A binder for this site has to satisfy charged and oily surfaces that lie side by side. The target, [ribosomal protein bS18]-alanine N-acetyltransferase from Falseniella ignava, presents strands bearing glutamates, arginines and aliphatic side chains, bordered by tyrosine-bearing loops. Covering a hydrophobic patch is generally favorable, but covering a charge or a backbone amide strips away water that a polar partner must replace.

Target sequence: MQRLTGKQLTPAQKELIIESFSEFNDTLATFRTERDNPYTVYYIEEGIGYVAGVELAGELEILRCYISPAYRGQGYGYELLRSVLEQTTLERCFLEVRVSNQRARSLYERVGFVTLDVRRNYYKNPNEDAIIMEWSEANFDNETNFSH

The starting design, a 90-residue minibinder: MEEIESEIEELLKKFMRFYRHYSRRRDDDDDDREKREKELKEIFRSAFNYLAKKFPSKDREKLEKRVSDYIAYIIQIDHQRRNNRDNAII

The predicted pose of the binder on its target:
Amino acid sequence: MQRLTGKQLTPAQKELIIESFSEFNDTLATFRTERDNPYTVYYIEEGIGYVAGVELAGELEILRCYISPAYRGQGYGYELLRSVLEQTTLERCFLEVRVSNQRARSLYERVGFVTLDVRRNYYKNPNEDAIIMEWSEANFDNETNFSH
Amino acid sequence: MEEIESEIEELLKKFMRFYRHYSRRRDDDDDDREKREKELKEIFRSAFNYLAKKFPSKDREKLEKRVSDYIAYIIQIDHQRRNNRDNAII
């Protein structure tokens, strides 16, 4: 896994991210704006998948997690997220997920995220609540069982 | 310059915390959301102006742009996320 800024992306790494556009309603324009932000980070498993986020002062807001179709359902999403959360500089991580996305919620719970709150009617097309989830190094380190 | 850099990072971290808290409210009206976002921009612009007076820097214009660009981007990604089908495809 490599941690990269938007300016450090290779053409092959950009192609992996562009592959995901239809799944997240991204465009070349939104991707350019994202890469131009100096706090945007990409955690990439080459040819397999990535996590995109905004990272500042030990806090990461996860924007999306993507695994290429050939590698889905094989545990690569878990390993990628676990590798991200093992970064020693990362103290807290946040994300938002549709309440109906049980697969993503289960994955986040396995890596140690907990539900923090609910945003009513946050999502559009269709309207749906969002679950806000938090991971914290302090709470994770204080647990007596690191089995996840 | 290092003092103002550290203060700016703390300001941006506070913005993220406030924005997460602020955006947890139900948003049934686009006008109310726009008013809250404008209010947040003004609060953090004022906070930056205070820091820039306390810690004068020849790079003030560049630092101001960094703060405003970060705030605008965080608001923009919040709007984009509202239309996402999934945040994880695994």

Nothing here has been measured; all structures and effects on binding are computed predictions.

The binder meets the target with its first helix, its third helix and a C-terminal loop, the tail. Each trial mutates the working design, meaning the best binder so far, and is compared with it.

The first trial, R66->G, removes a third-helix arginine that only grazes target Y39. The result is far inferior by the score, and the model cannot place the binder with confidence. So faint a contact hardly explains this; glycine's flexibility may instead destabilize the helix.

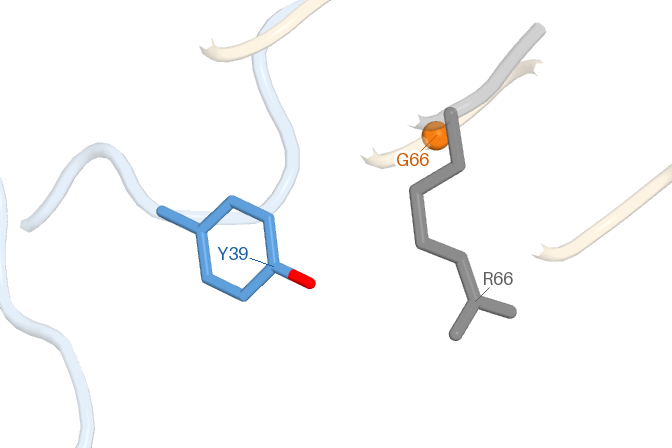
R66->G beside target Y39, with the old side chain in gray, the new in orange and target residues in blue. These views use one predicted model apiece and draw its polar contacts as dashes; some don't hold up in repeat predictions, and the text doesn't count them.

Next comes K13->M/R24->E/Q76->R. In the first helix, K13 rests on target A57 and E59, and R24 forms a salt bridge with target D117; in the third, Q76 brushes target T33. The variant is about level by the score and is not kept. M13 still meets target E59, E24 has no lasting partner, and R76 hydrogen-bonds to target T33. Gains and losses may cancel, or each may be small.

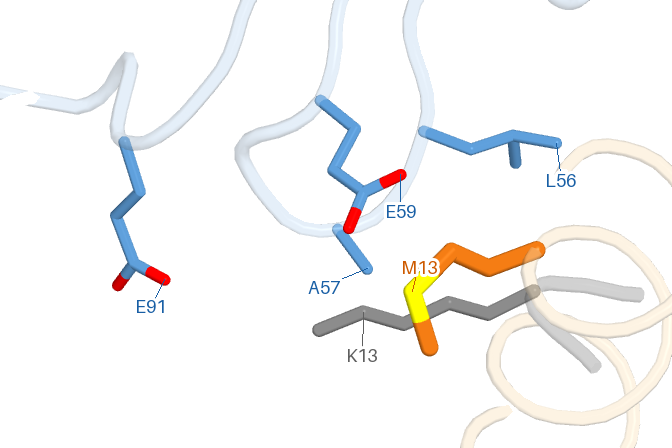
K13->M near target L56, A57 and E59.

Y70->V/R81->L/I90->V alters three separate spots. On the third helix, Y70 covers target Y39, V54 and L56, while R81 pairs with target E61 and E96. In the tail, I90 lies against target I67, R103 and L107. By the score, this combination is far inferior. No reliable complex emerges, so the cause is unclear, though lost packing and lost charge pairing are both plausible.

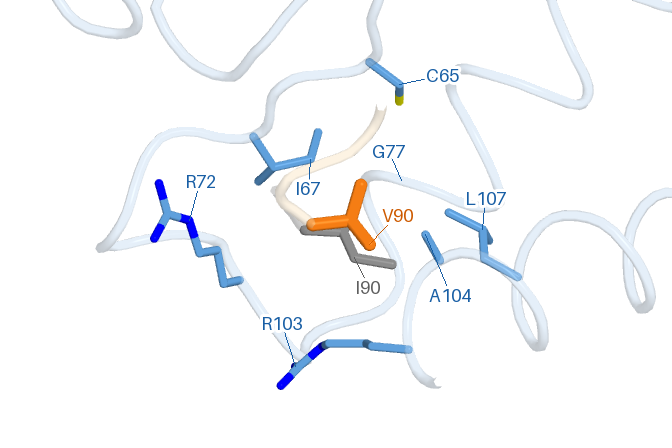
I90->V among target I67, R103, A104 and L107.

I77->K puts a charge where a third-helix isoleucine touches target L63. The score hardly moves, and isoleucine stays. Lysine preserves that contact and forms salt bridges with target D26 and E34, but also approaches target R64. Repulsion and the cost of shedding water may offset the new pairs.

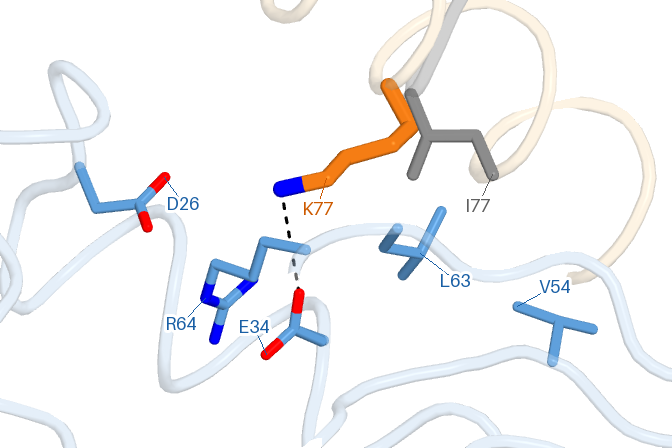
I77->K with target D26, E34, L63 and R64.

In R81->P/R82->K, both original arginines lean on target Y122; R81 also holds its glutamate partners, and R82 shares a backbone hydrogen bond with target K124. The pair is inferior by the score. K82 retains the backbone bond and contacts target Y122 and Y123, whereas P81 engages nothing consistently. The lost salt bridges and proline's tendency to distort helices are the likelier causes.

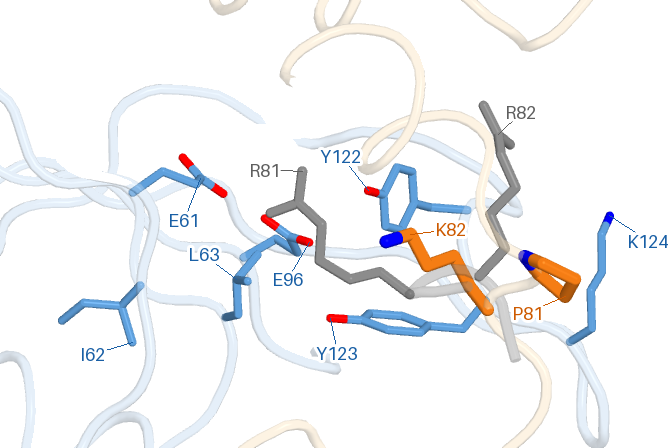
R81->P/R82->K near target E61, E96, Y122 and K124.

Y73->L/R85->G replaces a third-helix tyrosine lying across target T33, E34 and N37, and a tail arginine whose backbone bonds to target R98. This variant is superior by the score and becomes the working design. L73 keeps only the contact with target N37, and G85 just skims target R98 and Y123. The sparser contacts do not explain the gain. Glycine might let the tail relax, but neither mutation can be credited alone.

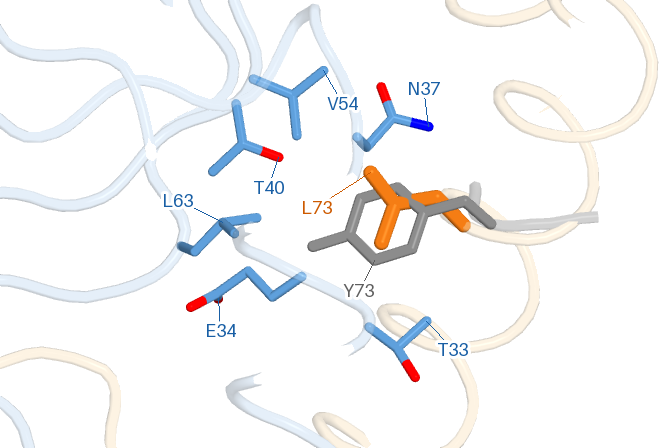
Y73->L beside target T33, E34 and N37.

L73->F then puts a ring in place of the leucine touching target N37. The two are comparable by the score, so leucine remains. Phenylalanine spreads over target T33, E34, N37 and V54, while binder R81 loses a hydrogen bond to the backbone of target I62, possibly offsetting the broader packing.

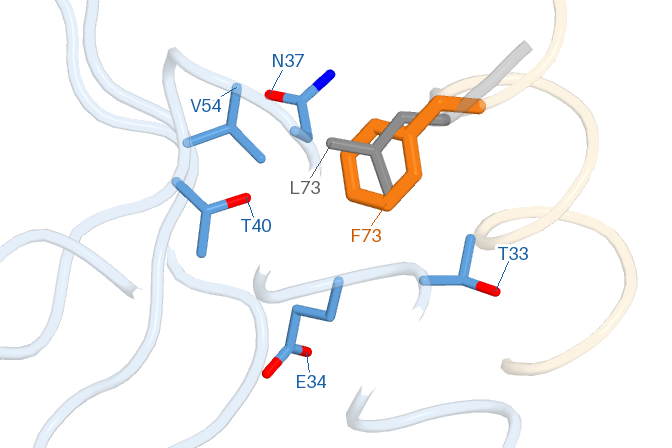
L73->F with target T33, E34, N37 and V54.

L12->F/Y70->S/R81->A changes both helices. L12 and Y70 share the patch around target Y39 and L56, and R81 bridges target E61 and E96. The outcome is far inferior by the score. F12 reaches only target L56, S70 trades its packing for a hydrogen bond to target N37, and A81 cannot pair with the glutamates. Thinner hydrophobic cover and missing salt bridges may both contribute.

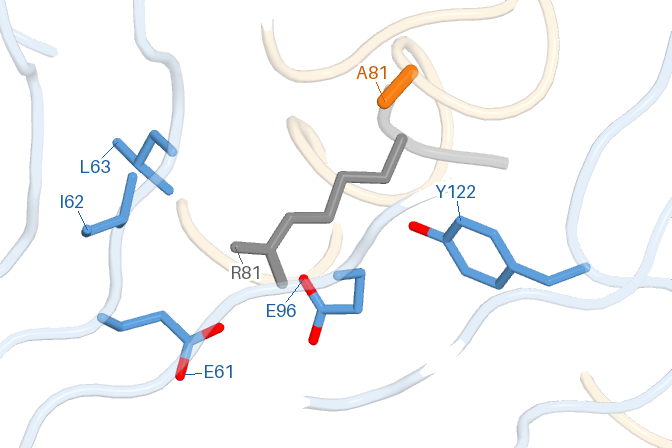
R81->A near target E61, E96 and Y122.

E9->K/N87->Q involves a first-helix glutamate resting on target L56 and a tail asparagine that hydrogen-bonds to target Y108 and the backbones of target C65 and E96. By the score, the variant is far inferior. K9 scarcely reaches the leucine. Q87 lies against target R64 and, of those hydrogen bonds, keeps only the one to C65. Glutamine's extra methylene may misplace the amide, although the charge reversal at position 9 could also matter.

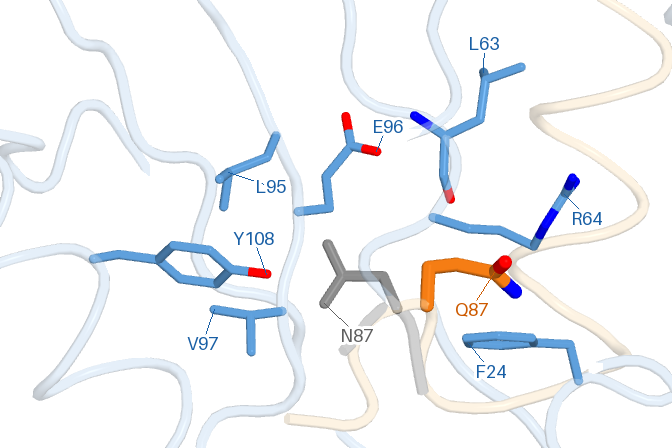
N87->Q among target R64, E96 and Y108.

E9->Q neutralizes that same glutamate on target L56. It is essentially tied by the score and is set aside. Glutamine holds the leucine contact, adds target Y39 and bonds to the backbone of target A57. A negative charge here appears dispensable.

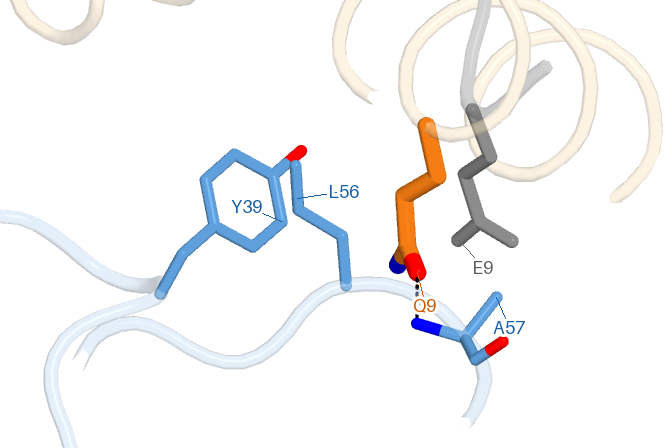
E9->Q beside target Y39, L56 and A57.

K13->R/Y70->H/I89->K spans the interface. K13 touches target A57 and E59, Y70 covers target Y39, V54 and L56, and the tail's I89 meets target E23, F24, Y66 and R72. The trio is superior by the score, and all three mutations enter the working design. R13 forms a salt bridge with target E59. H70 bonds to target N37 while staying against Y39, a combination serine did not achieve. K89 lies along target E23 and F24 and preserves backbone bonds to target C65 and I67. Better polar matching may be responsible, though the individual shares are unknown.

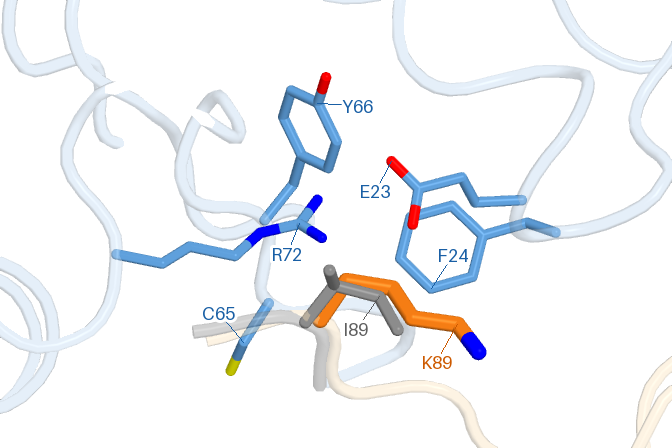
I89->K near target E23, F24, Y66 and R72.

With E10->D/R81->M/K89->E, the residues replaced are a first-helix glutamate grazing target A57, the arginine between target E61 and E96, and the new lysine on target E23 and F24. This set is inferior by the score. D10 has no stable contact, and M81 forms no salt bridges. E89 pairs with target R72, but sits near the like-charged target E23 and loses its backbone bonds. The new ion pair probably cannot repay these losses.

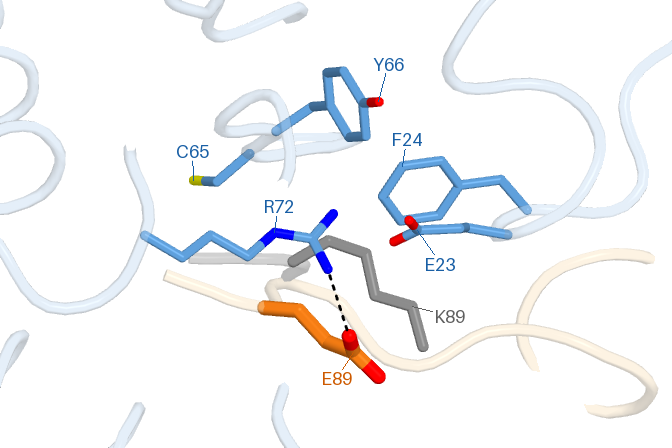
K89->E with target E23, F24, C65 and R72.

L12->Y/R82->F/N84->M follows. L12 sits on target Y39 and L56, R82 on target Y122 with a backbone bond to K124, and N84, ending the third helix, bonds to target N25. The design proves far inferior by the score. Y12 loses target Y39, F82 merely rests on target K124, and M84 shifts to target F24 and R98. Both aromatic replacements of L12 give up the same contact, suggesting a poor fit, but neither is tested alone.

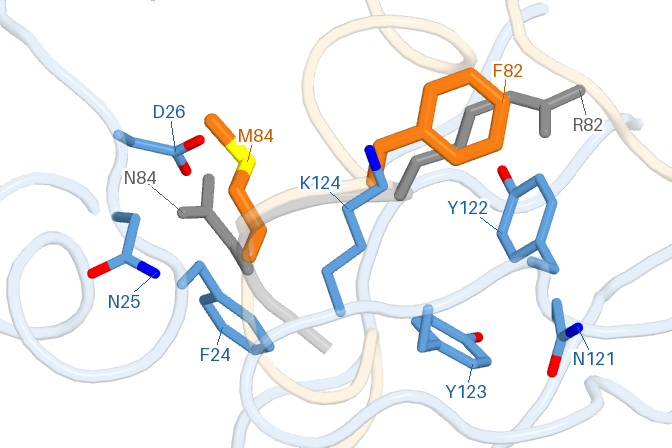
R82->F/N84->M near target F24, N25, Y122 and K124.

L73->F is tried on the current background, where leucine touches target T33, E34 and N37. Phenylalanine is superior by the score and is carried forward. It meets the same residues, while binder M16 gains packing against target L56 and binder R81 against target E61. The ring may seat the helices better now that nearby position 70 is histidine. A mutation that is neutral in one sequence can help in another.

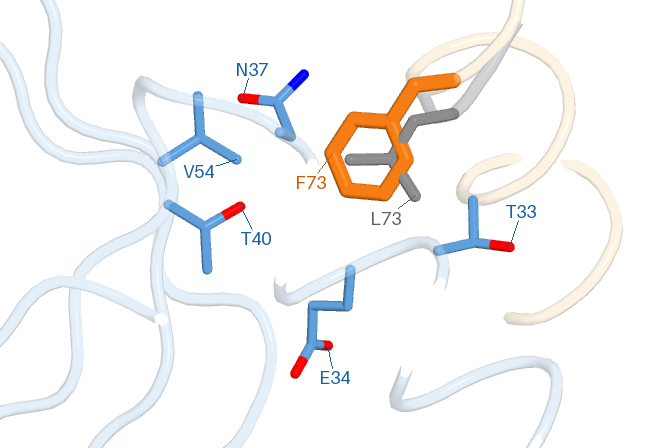
L73->F against target T33, E34 and N37.

R24->A trims an arginine that pairs with target D117 and lies against target R119. By the score there is little difference, and the working design stands. Alanine keeps only the latter contact. As the earlier glutamate replacement also suggests, this salt bridge seems to add little to predicted binding.

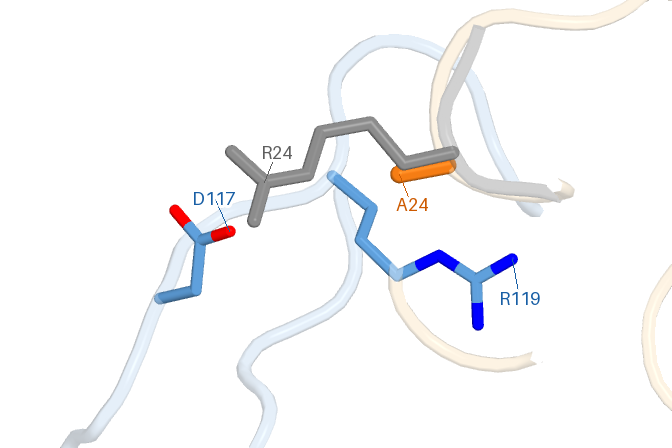
R24->A beside target D117 and R119.

In E9->Q/A72->D/N87->D, E9 starts on target L56 and A57, the third helix's A72 has no regular partner, and N87 bonds to the backbones of target C65 and E96. The variant is inferior by the score. Q9 remains engaged and D72 unengaged, but D87 loses those bonds. Aspartate lacks asparagine's side-chain hydrogen-bond donor, a likely cause given that E9->Q alone was neutral earlier, though D72 might also weaken its helix.

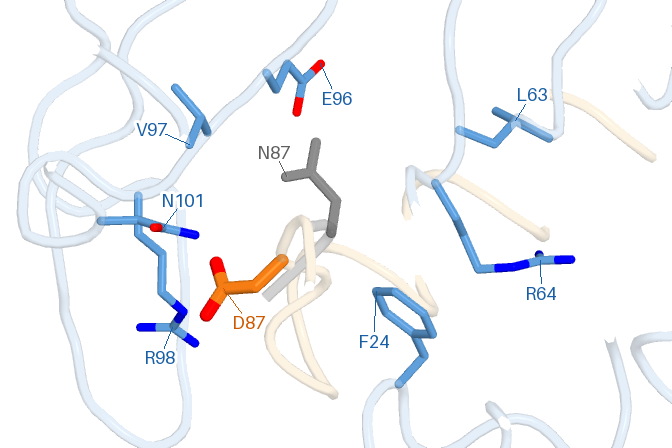
N87->D among target R64, E96, R98 and N101.

R82->E/D86->N/I90->L changes the arginine at target Y122 and K124, a tail aspartate bonded to target N101, and the isoleucine nestled among target C65, I67, A104 and L107. Together they are inferior by the score. E82 adds a salt bridge to target K124 and N86 keeps its hydrogen bond, but L90 loses target I67, A104 and a backbone bond to target R103. Leucine's different branching may suit this pocket less well.

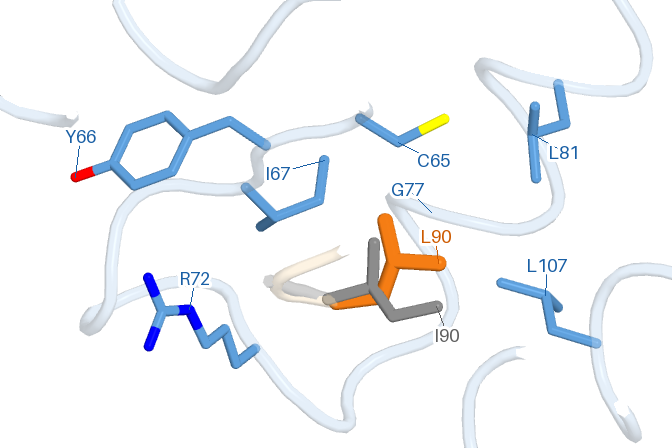
I90->L with target C65, I67 and L107.

The best design overall carries K13->R/Y70->H/Y73->F/R85->G/I89->K. It is far superior to the start by the score, and its interface is predicted with confidence.

Final sequence: MEEIESEIEELLRKFMRFYRHYSRRRDDDDDDREKREKELKEIFRSAFNYLAKKFPSKDREKLEKRVSDHIAFIIQIDHQRRNNGDNAKI

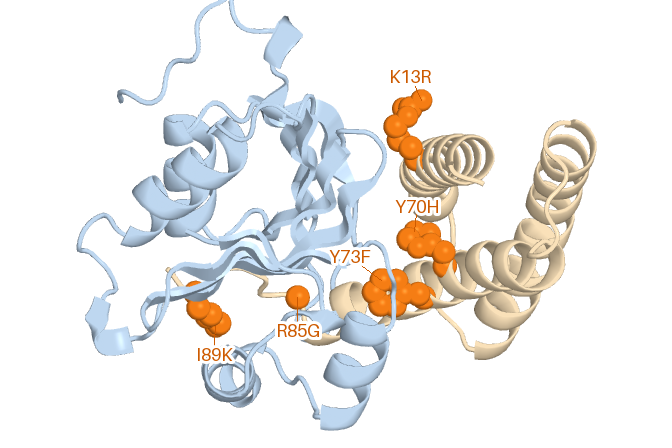
The final complex, with the target in pale blue, the binder in pale orange and side chains that differ from the start as orange spheres.

The predictions favor a binder that answers the target's acidic strands with arginine: R13 and R17 at target E59, R20 at target E61, and R81 between target E61 and E96. Every replacement of R81 fares worse, although always alongside other mutations. Next to these charges, the favored design sets aliphatic L12 and M16 on target L56, a hydrogen-bonding ring at position 70 against target N37 and Y39, and, in that setting, phenylalanine at 73 across target T33, E34 and N37.

In the tail, the predictions favor precise geometry: a short amide at 87 for the backbone of target E96, a residue such as lysine at 89 that preserves backbone pairing with target C65 and I67, and isoleucine at 90 in the hydrophobic pocket. Glycine is accommodated at loop position 85 but disfavored at helical position 66. Combined mutations also argue, less directly, against proline at 81, aromatics at 12, small residues at 70 and acids at 87 or 89. Extra salt bridges alone, as at 77, need not improve predicted binding, so the existing packing and backbone hydrogen bonds are worth preserving first.